Target: DUF2922 domain-containing protein, from Bacteria, with the sequence MAKKLEMKFENQDGRTVTISLDDPIEPVDVVALNAAMDEIVTQNCFTSSGGDLVSKKEARIVERNVADIEL
Starting design, an antibody Fv given as heavy chain then light chain: VH: EVQLVESGPALVKPTQTLTLTCSFSGFSLSTSTFPVSWIRQPPGKALEWLALIFYVYILEYITYSSSLKTRLTISKDTSKSQVVLTMTNMDPVDTATYYCARTNGGEASVNNRFSLWGRGTLVTVSS VL: QPVLTQPPSASGTPGQRVTISCSGSSSNIRKHYVSWYQQVPGTAPKLLIYGNNKRPSGVPDRFSGSKSATSASLAISGLQSEDEADYYCAAKDSSLNVNAVFGGGTKLTVL

Predicted structure:
Amino acid sequence: MAKKLEMKFENQDGRTVTISLDDPIEPVDVVALNAAMDEIVTQNCFTSSGGDLVSKKEARIVERNVADIEL
Amino acid sequence: EVQLVESGPALVKPTQTLTLTCSFSGFSLSTSTFPVSWIRQPPGKALEWLALIFYVYILEYITYSSSLKTRLTISKDTSKSQVVLTMTNMDPVDTATYYCARTNGGEASVNNRFSLWGRGTLVTVSS
Amino acid sequence: QPVLTQPPSASGTPGQRVTISCSGSSSNIRKHYVSWYQQVPGTAPKLLIYGNNKRPSGVPDRFSGSKSATSASLAISGLQSEDEADYYCAAKDSSLNVNAVFGGGTKLTVL
């Protein structure tokens, strides 16, 4: 039932870095999300072992659903 | 004409918790999109970065100096345009001028780190 | 001990060119942009150079920055008495996972 917004970036080593937000507001404001991801890259305040974030890559909503099976 | 103003106690006793506030003024109050750091400087010594908070969209990104992270908490009150730092278990070696700093929005295109600084506030830790 | 190494002092006479070095490592200066700060005693630091070699508006062009491998350098040409200050280099460090490490500072004296 819990949903996450995953924002994915590429770092200098070519590796994917994911920043996750819990319980995103839906529908996602795509204009605001794009601007936010651009600002994350521009401000360059995020650290990663593979170097600086160099570009935004993608974003997605991830939902985990669990159905208990009675034994 | 954007200004940052640090506020907090001038004197703290050893073991007490220090609370510092960085207040923003002088622009359109779109304050949630810029990273803010706390940096300190012991008298006659080098600058030391302490913590950063970056609030963008609905993301709150926080990072701390690795050597001090167990003693630091940084938060942002967007309704008051304030950033707050707490530091626990103060010791005389923590005597320093404490600054808040952020990037200047007009020059934020490439790694424009600490372009705007507050005046600093001296905190003395003494019995 | 500071992660970035600077000479503790430097000096020159008016009109001279002075350089201040900043030695780091592959986890900081090599991978990340270098910035420089000027601090006049009793005042807050002021951004002098960002992005290795760029000047903010209002910083004279006699200040310049450069970077090679794991070292950075600040150059001051046409030295003036008001340039007497402390100078700090800074960069991100990915092995320490911190947003900034500062050099130990260089006290520049104008003779």

Nothing here was tested at the bench: the structures are computed, and every effect on binding is a model's prediction.

## Candidate 1: light-chain H32F

Problem: Residues are numbered sequentially along each chain. In the first light-chain CDR of the starting design, His32 rests against target Gly51 and hydrogen-bonds to target Asp52. The change is H32F. What happens to the modelled interaction?

Solution: It stays about the same, so the starting design remains the running best. Phe32 now lies against target Thr47, Gly51 and Asp52. Phenylalanine's side chain cannot hydrogen-bond, so the likely story is a trade: a polar contact given up, a broader nonpolar one gained.

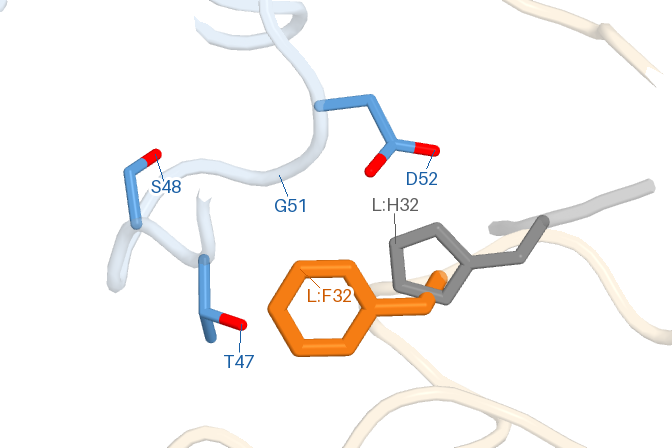
Light-chain H32F, with the old side chain in gray, the new one in orange and target residues Thr47, Ser48, Gly51 and Asp52 in blue. Dashes in these pictures mark polar contacts in a single prediction; the text counts only contacts that most of the models share.

## Candidate 2: heavy-chain Y61P

Problem: Tyr61, in the second heavy-chain CDR, sits against target Cys45 and Phe46. The change to the starting design is Y61P. Does it strengthen or weaken the predicted complex?

Solution: The modelled interaction gets weaker, and the change is dropped. The model gives no reliable placement for Pro61, so its new contacts cannot be read. A plausible reason is the loss of the aromatic ring that faced target Phe46.

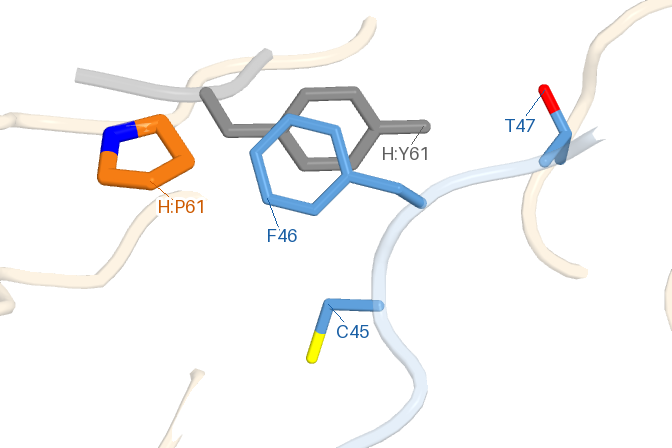
Heavy-chain Y61P near target residues Cys45, Phe46 and Thr47.

## Candidate 3: heavy-chain L59G and Y61R

Problem: Two changes enter the second heavy-chain CDR of the starting design together. Leu59 lies against target Ile19 and Leu21, and Tyr61 against target Cys45 and Phe46. The changes are L59G and Y61R. How does the pair fare?

Solution: It is predicted to destabilize the complex severely, and the starting design stays the running best. Neither new residue is placed with confidence. Glycine has no side chain to cover the nonpolar target residues, and arginine puts a charge where an aromatic ring was; either could contribute, but the pair cannot be split.

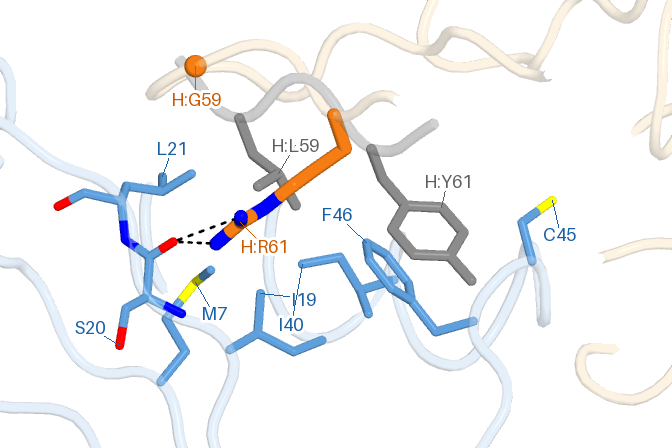
Heavy-chain L59G and Y61R near target residues Met7, Ile19, Ser20, Leu21, Ile40, Cys45 and Phe46.

## Candidate 4: heavy-chain Y57E and light-chain K92N

Problem: Heavy-chain Tyr57, in the second CDR, covers target Ala32, Leu33 and Ala36. Light-chain Lys92, in the third CDR, forms a salt bridge with target Asp52, hydrogen-bonds to target Asn44 and to the backbone of target Asn44 and Phe46, and touches target Thr47. The changes to the starting design are Y57E and K92N. What does the model expect?

Solution: A much weaker interaction, so neither change is kept. The poses of Glu57 and Asn92 are both too uncertain to interpret. Glutamate would bring charge to a nonpolar patch, while asparagine lacks the positive charge that pairs with Asp52. Both losses are plausible causes, and their shares are unknown.

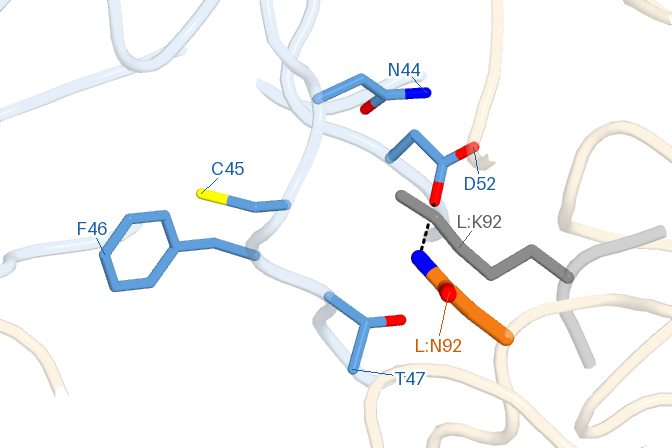
Light-chain K92N near target residues Asn44, Cys45, Phe46, Thr47 and Asp52.

## Candidate 5: heavy-chain F34S and A108T

Problem: Phe34, in the first heavy-chain CDR, only grazes target Gln43. Ala108, in the third, has an equally slight contact with target Thr42. The changes to the starting design are F34S and A108T. Do they matter to the predicted binding?

Solution: As a pair, hardly at all; the starting design is still the running best. Ser34 keeps its marginal contact with target Gln43, and Thr108 has no lasting contact with the target. Both positions appear to lie at the edge of the interface, which would leave little to lose.

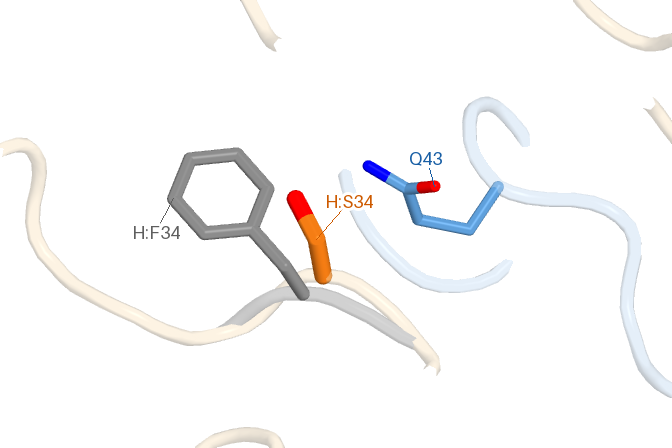
Heavy-chain F34S near target residue Gln43.

## Candidate 6: heavy-chain L52V and F54L

Problem: In the second heavy-chain CDR, Leu52 rests on target Cys45, while Phe54 reaches target Glu39, Ile40, Gln43 and Cys45. The changes to the starting design are L52V and F54L. Both new residues are nonpolar. Is that enough?

Solution: Not according to the model, which predicts a less stable complex; the changes are not carried forward. Neither new side chain has a dependable position. Both changes shrink the side chain, and F54L also removes an aromatic ring, so poorer filling of the site is a reasonable guess. Which change matters more stays open.

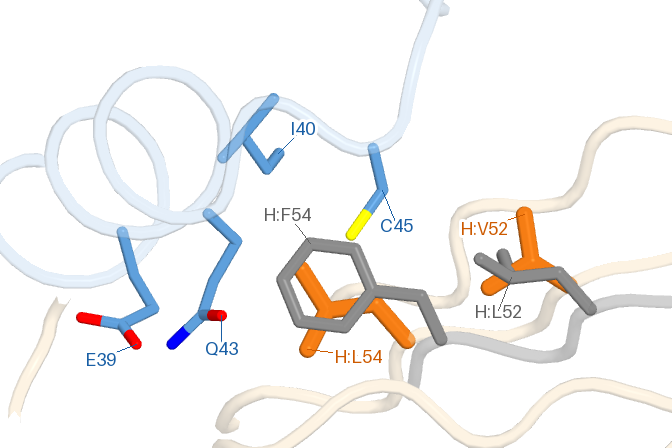
Heavy-chain L52V and F54L near target residues Glu39, Ile40, Gln43 and Cys45.

## Candidate 7: heavy-chain F54G

Problem: Here heavy-chain Phe54 is changed alone in the starting design. It lies against target Glu39, Ile40, Gln43 and Cys45, and the change is F54G. What is the predicted effect of removing the whole side chain?

Solution: The modelled interaction gets weaker, and Phe54 stays. Gly54 itself is not confidently positioned. With only this residue altered, the drop can be assigned to it, probably because glycine has no side chain to cover the target there.

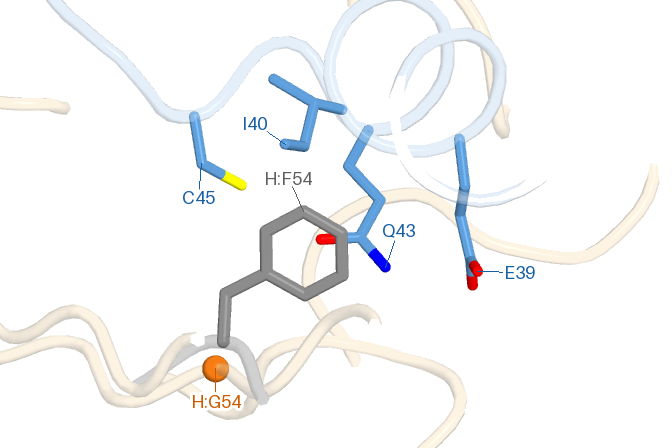
Heavy-chain F54G near target residues Glu39, Ile40, Gln43 and Cys45.

## Candidate 8: heavy-chain P35G

Problem: Pro35, in the first heavy-chain CDR, sits against target Gln43 and Cys45. The change to the starting design is P35G. How does the predicted complex respond?

Solution: Its standing barely moves, and the running best is unchanged. Gly35 makes no lasting contact with the target, and two neighbors lose contacts as well: heavy-chain Phe54 with target Ile40, and heavy-chain Tyr61 with target Cys45. These losses would suggest a weaker complex, so the contacts do not explain the result.

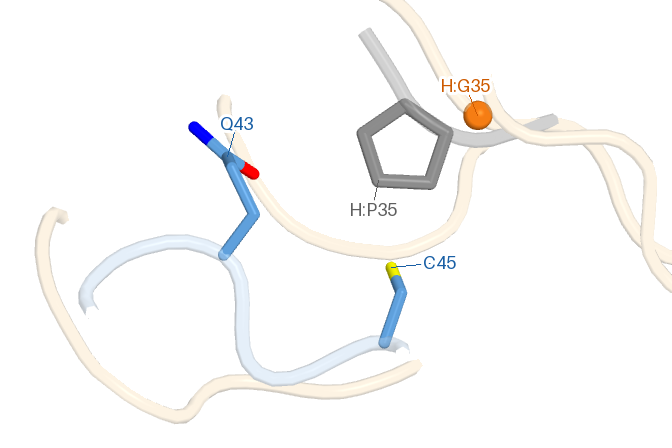
Heavy-chain P35G near target residues Gln43 and Cys45.

## Candidate 9: heavy-chain T33I and Y57H

Problem: Thr33, in the first heavy-chain CDR, has a slight contact with target Glu39. Tyr57, in the second, covers target Ala32, Leu33 and Ala36. The changes to the starting design are T33I and Y57H. Does histidine serve in tyrosine's place?

Solution: The pair is predicted to destabilize the complex, and the starting design holds its place. Ile33 still only brushes target Glu39. His57 touches target Ala35 and Ala36 but no longer Ala32 or Leu33. Nearby, heavy-chain Leu59 gains target Met7 while heavy-chain Val56 loses target Ile40. Histidine's smaller, more polar ring may suit this nonpolar patch less well, though T33I was not tested apart.

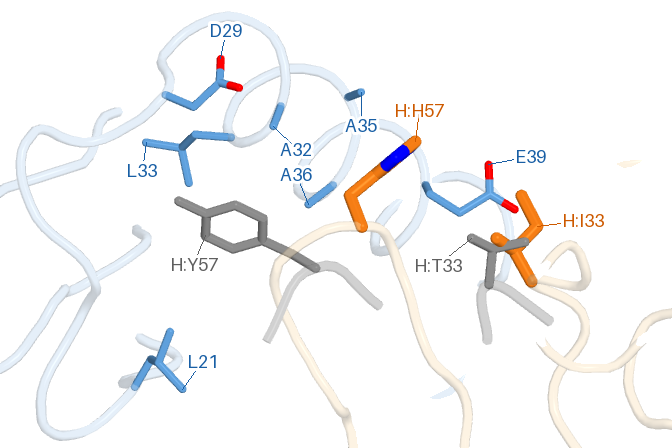
Heavy-chain T33I and Y57H near target residues Leu21, Asp29, Ala32, Leu33, Ala35, Ala36 and Glu39.

## Candidate 10: heavy-chain F54P

Problem: Heavy-chain Phe54 contacts target Glu39, Ile40, Gln43 and Cys45. The change to the starting design is F54P, made alone. What does the model predict for proline?

Solution: A far weaker interaction, so the change is discarded. No trustworthy placement emerges for Pro54. Proline lacks the aromatic ring and also restricts the backbone, and the two together may account for the size of the drop.

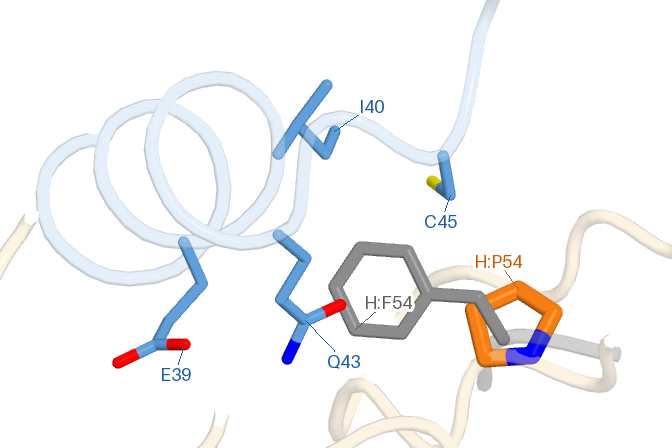
Heavy-chain F54P near target residues Glu39, Ile40, Gln43 and Cys45.

## Candidate 11: heavy-chain Y61H and light-chain K31R

Problem: Heavy-chain Tyr61 sits against target Cys45 and Phe46. Light-chain Lys31, in the first CDR, hydrogen-bonds through its backbone to target Gln12. The changes to the starting design are Y61H and K31R. Where does this pair land?

Solution: The modelled interaction gets stronger, and the design with both changes becomes the running best. His61 keeps both neighbors and adds a hydrogen bond to the backbone of target Cys45. Arg31 keeps its backbone bond to target Gln12, forms a salt bridge with target Asp13, hydrogen-bonds to the backbone of target Ser49 and touches target Gly50. The added polar and charged contacts probably help, but the gain belongs to the pair.

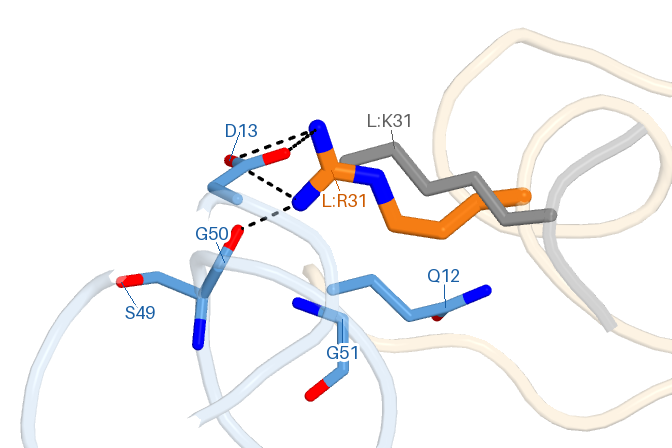
Light-chain K31R near target residues Gln12, Asp13, Ser49, Gly50 and Gly51.

## Candidate 12: heavy-chain V56Y and Y57R

Problem: In the new running best, heavy-chain Val56 lies against target Ala36, Glu39 and Ile40, and heavy-chain Tyr57 against target Leu21, Ala32, Leu33 and Ala36. The changes are V56Y and Y57R. What becomes of the predicted complex?

Solution: It is strongly destabilized, and both changes are dropped. Tyr56 touches target Ala35, Ala36 and Glu39; Arg57 touches target Ala32 and Ala35. Heavy-chain Leu59 shifts too, gaining target Ile40 but losing target Ile19, Leu21 and Phe46. A charged arginine is a doubtful match for this nonpolar surface, though V56Y may share the blame.

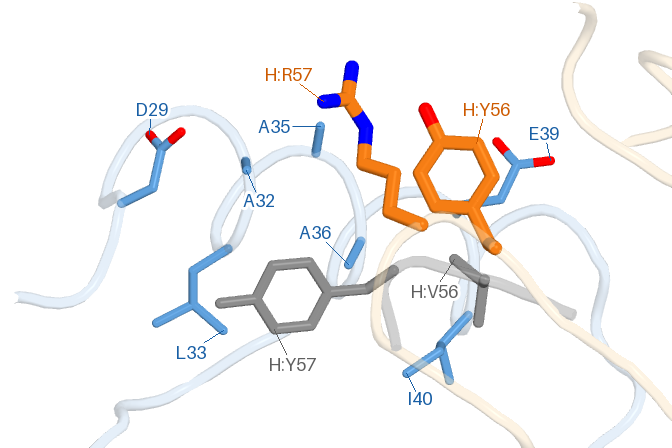
Heavy-chain V56Y and Y57R near target residues Asp29, Ala32, Leu33, Ala35, Ala36, Glu39 and Ile40.

## Candidate 13: heavy-chain I58Q

Problem: Ile58, in the second heavy-chain CDR of the running best, rests on target Leu21. The single change is I58Q, a polar side chain for a nonpolar one. Which way does the prediction go?

Solution: The change is predicted to stabilize the complex, and it joins the running best. Gln58 still touches target Leu21, now also meets target Ile25, and hydrogen-bonds to that residue's backbone. Isoleucine's side chain cannot form such a bond, which likely explains the gain.

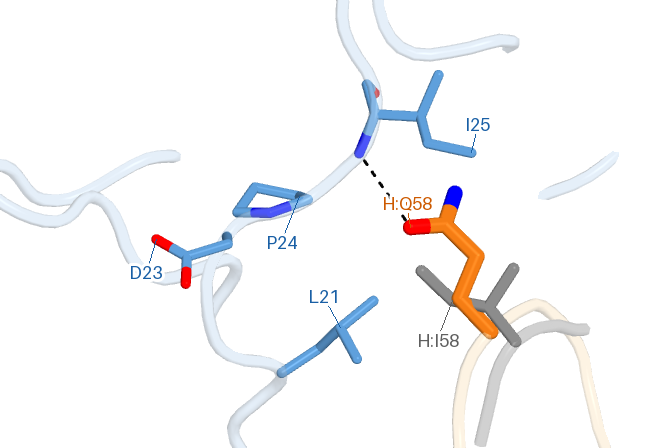
Heavy-chain I58Q near target residues Leu21, Asp23, Pro24 and Ile25.

## Candidate 14: heavy-chain G105L

Problem: Gly105, in the third heavy-chain CDR, has only a marginal contact with target Gln43. The change to the running best is G105L. Does a larger nonpolar side chain help here?

Solution: The model says it does great harm: the interaction becomes far weaker, and Gly105 is retained. Leu105 has no well-defined position. Its added bulk may not fit, but the contacts cannot confirm this.

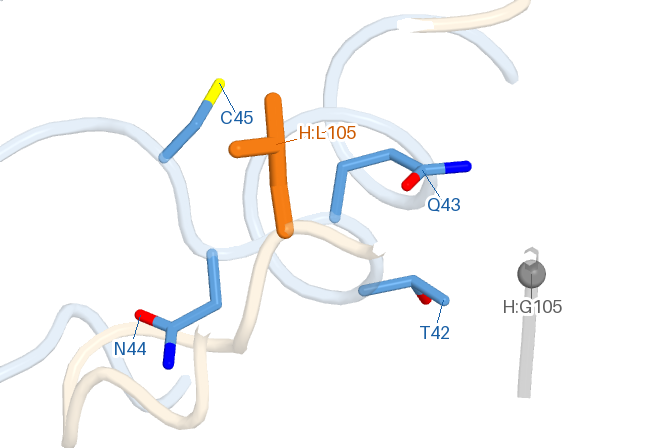
Heavy-chain G105L, the variant laid onto the earlier design's pose, near target residues Thr42, Gln43, Asn44 and Cys45.

## Candidate 15: light-chain N99R

Problem: Asn99, in the third light-chain CDR, hydrogen-bonds to the backbone of target Cys45. The change to the running best is N99R. Is the longer, charged side chain an improvement in the model?

Solution: No; the complex is predicted to be less stable, and Asn99 stays. Arg99 rests against target Cys45 without the hydrogen bond, and light-chain Lys92 loses its contact with target Thr47. The missing polar contact is a likely part of the cost.

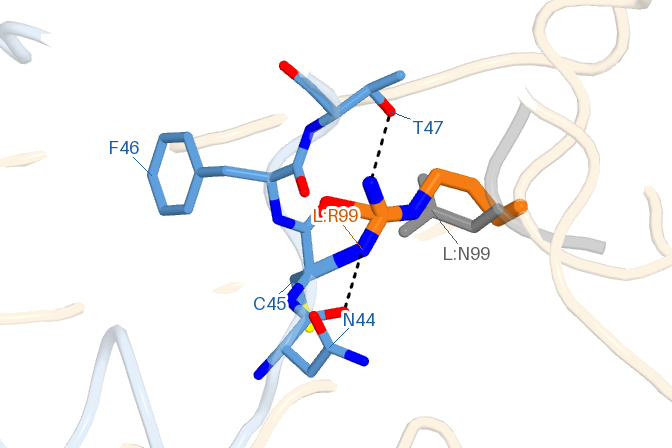
Light-chain N99R near target residues Asn44, Cys45, Phe46 and Thr47.

## Candidate 16: light-chain V98S

Problem: Val98, beside Asn99 in the light chain, has a faint contact with target Thr47. The change to the running best is V98S. What does the model make of it?

Solution: Little changes in the predicted binding, and the running best stands. Ser98 has no stable contact with the target. Light-chain His32 also loses target Gly51, and light-chain Lys92 loses target Thr47; why this costs nothing overall is not evident from the contacts.

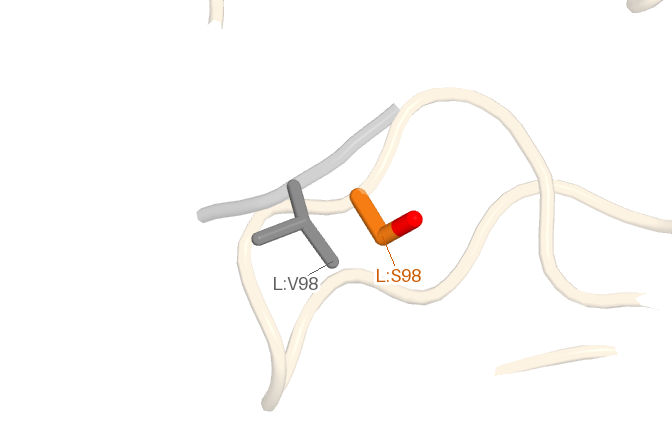
Light-chain V98S, with no target residue close enough to be drawn.

## Candidate 17: heavy-chain L59M and H61V

Problem: In the running best, heavy-chain Leu59 lies against target Ile19 and Phe46. Heavy-chain His61 touches target Cys45 and Phe46 and hydrogen-bonds to the backbone of Cys45. The changes are L59M and H61V. How do they do together?

Solution: The modelled interaction gets weaker, and neither is kept. Met59 reaches target Met7, Ile19 and Leu21, but Val61 retains only target Phe46. Valine's side chain cannot hydrogen-bond, so that loss may outweigh methionine's new contacts, though the two changes were not separated.

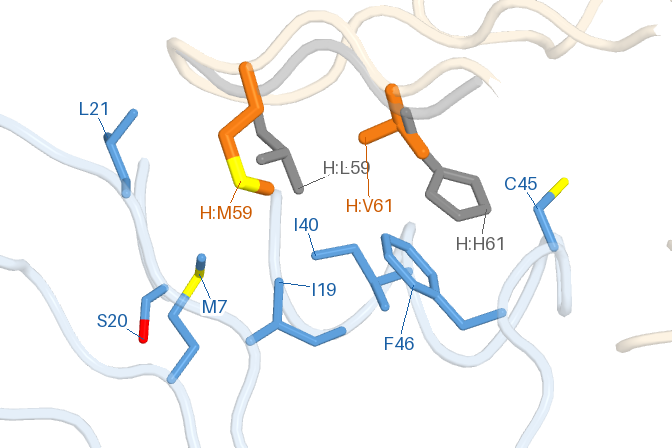
Heavy-chain L59M and H61V near target residues Met7, Ile19, Ser20, Leu21, Ile40, Cys45 and Phe46.

## The final design

The overall best is candidate 13, which carries heavy-chain Y61H and I58Q with light-chain K31R. It is predicted to bind far more strongly than the starting design, with moderate confidence in its modelled interface.

Final design, heavy chain then light chain: VH: EVQLVESGPALVKPTQTLTLTCSFSGFSLSTSTFPVSWIRQPPGKALEWLALIFYVYQLEHITYSSSLKTRLTISKDTSKSQVVLTMTNMDPVDTATYYCARTNGGEASVNNRFSLWGRGTLVTVSS VL: QPVLTQPPSASGTPGQRVTISCSGSSSNIRRHYVSWYQQVPGTAPKLLIYGNNKRPSGVPDRFSGSKSATSASLAISGLQSEDEADYYCAAKDSSLNVNAVFGGGTKLTVL

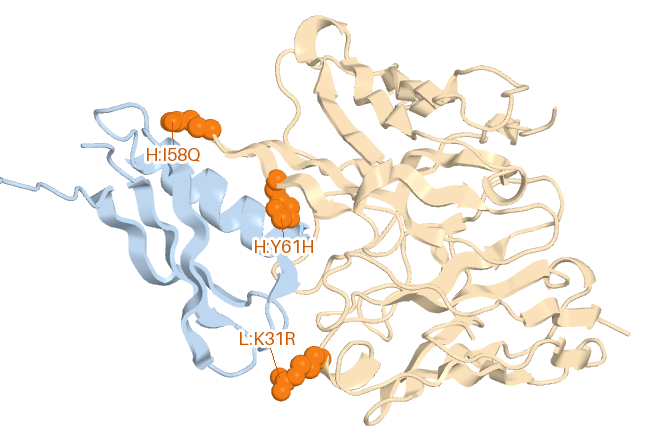
The whole final complex, with the target in pale blue, the binder in pale orange and the side chains that differ from the start as orange spheres.

## What this target wants from a binder

The predictions favor a second heavy-chain CDR that covers the target's nonpolar surface and adds a few well-placed polar contacts. Position 54 favors phenylalanine: glycine and proline alone both weaken the modelled complex, as does leucine alongside L52V. Position 57 favors tyrosine against target Ala32, Leu33 and Ala36; glutamate, histidine and arginine all accompany losses, though always with a second change. Leucine at 59 looks preferable to glycine or methionine, with the same doubt.

Position 58 gives the clearest gain, from a glutamine that reaches the backbone of target Ile25. At 61, an aromatic ring seems to suit the site. Proline alone does worse, arginine and valine do worse in pairs, and histidine improves on tyrosine only in company with light-chain K31R.

On the light chain, the predictions favor positive charge near the target's acids: Arg31 by Asp13 and Lys92 by Asp52, although neither effect was isolated. Asn99 should stay small and polar, since arginine does worse there. Heavy-chain Thr103 and light-chain Asn97 hydrogen-bond to target Gln43 and Thr47, but were never varied.

The changes to avoid are leucine at heavy-chain 105, proline at 54 or 61, and, more tentatively, charge at 57. There seems to be more freedom at heavy-chain 35 and light-chain 32 and 98, where the single changes tried made little predicted difference.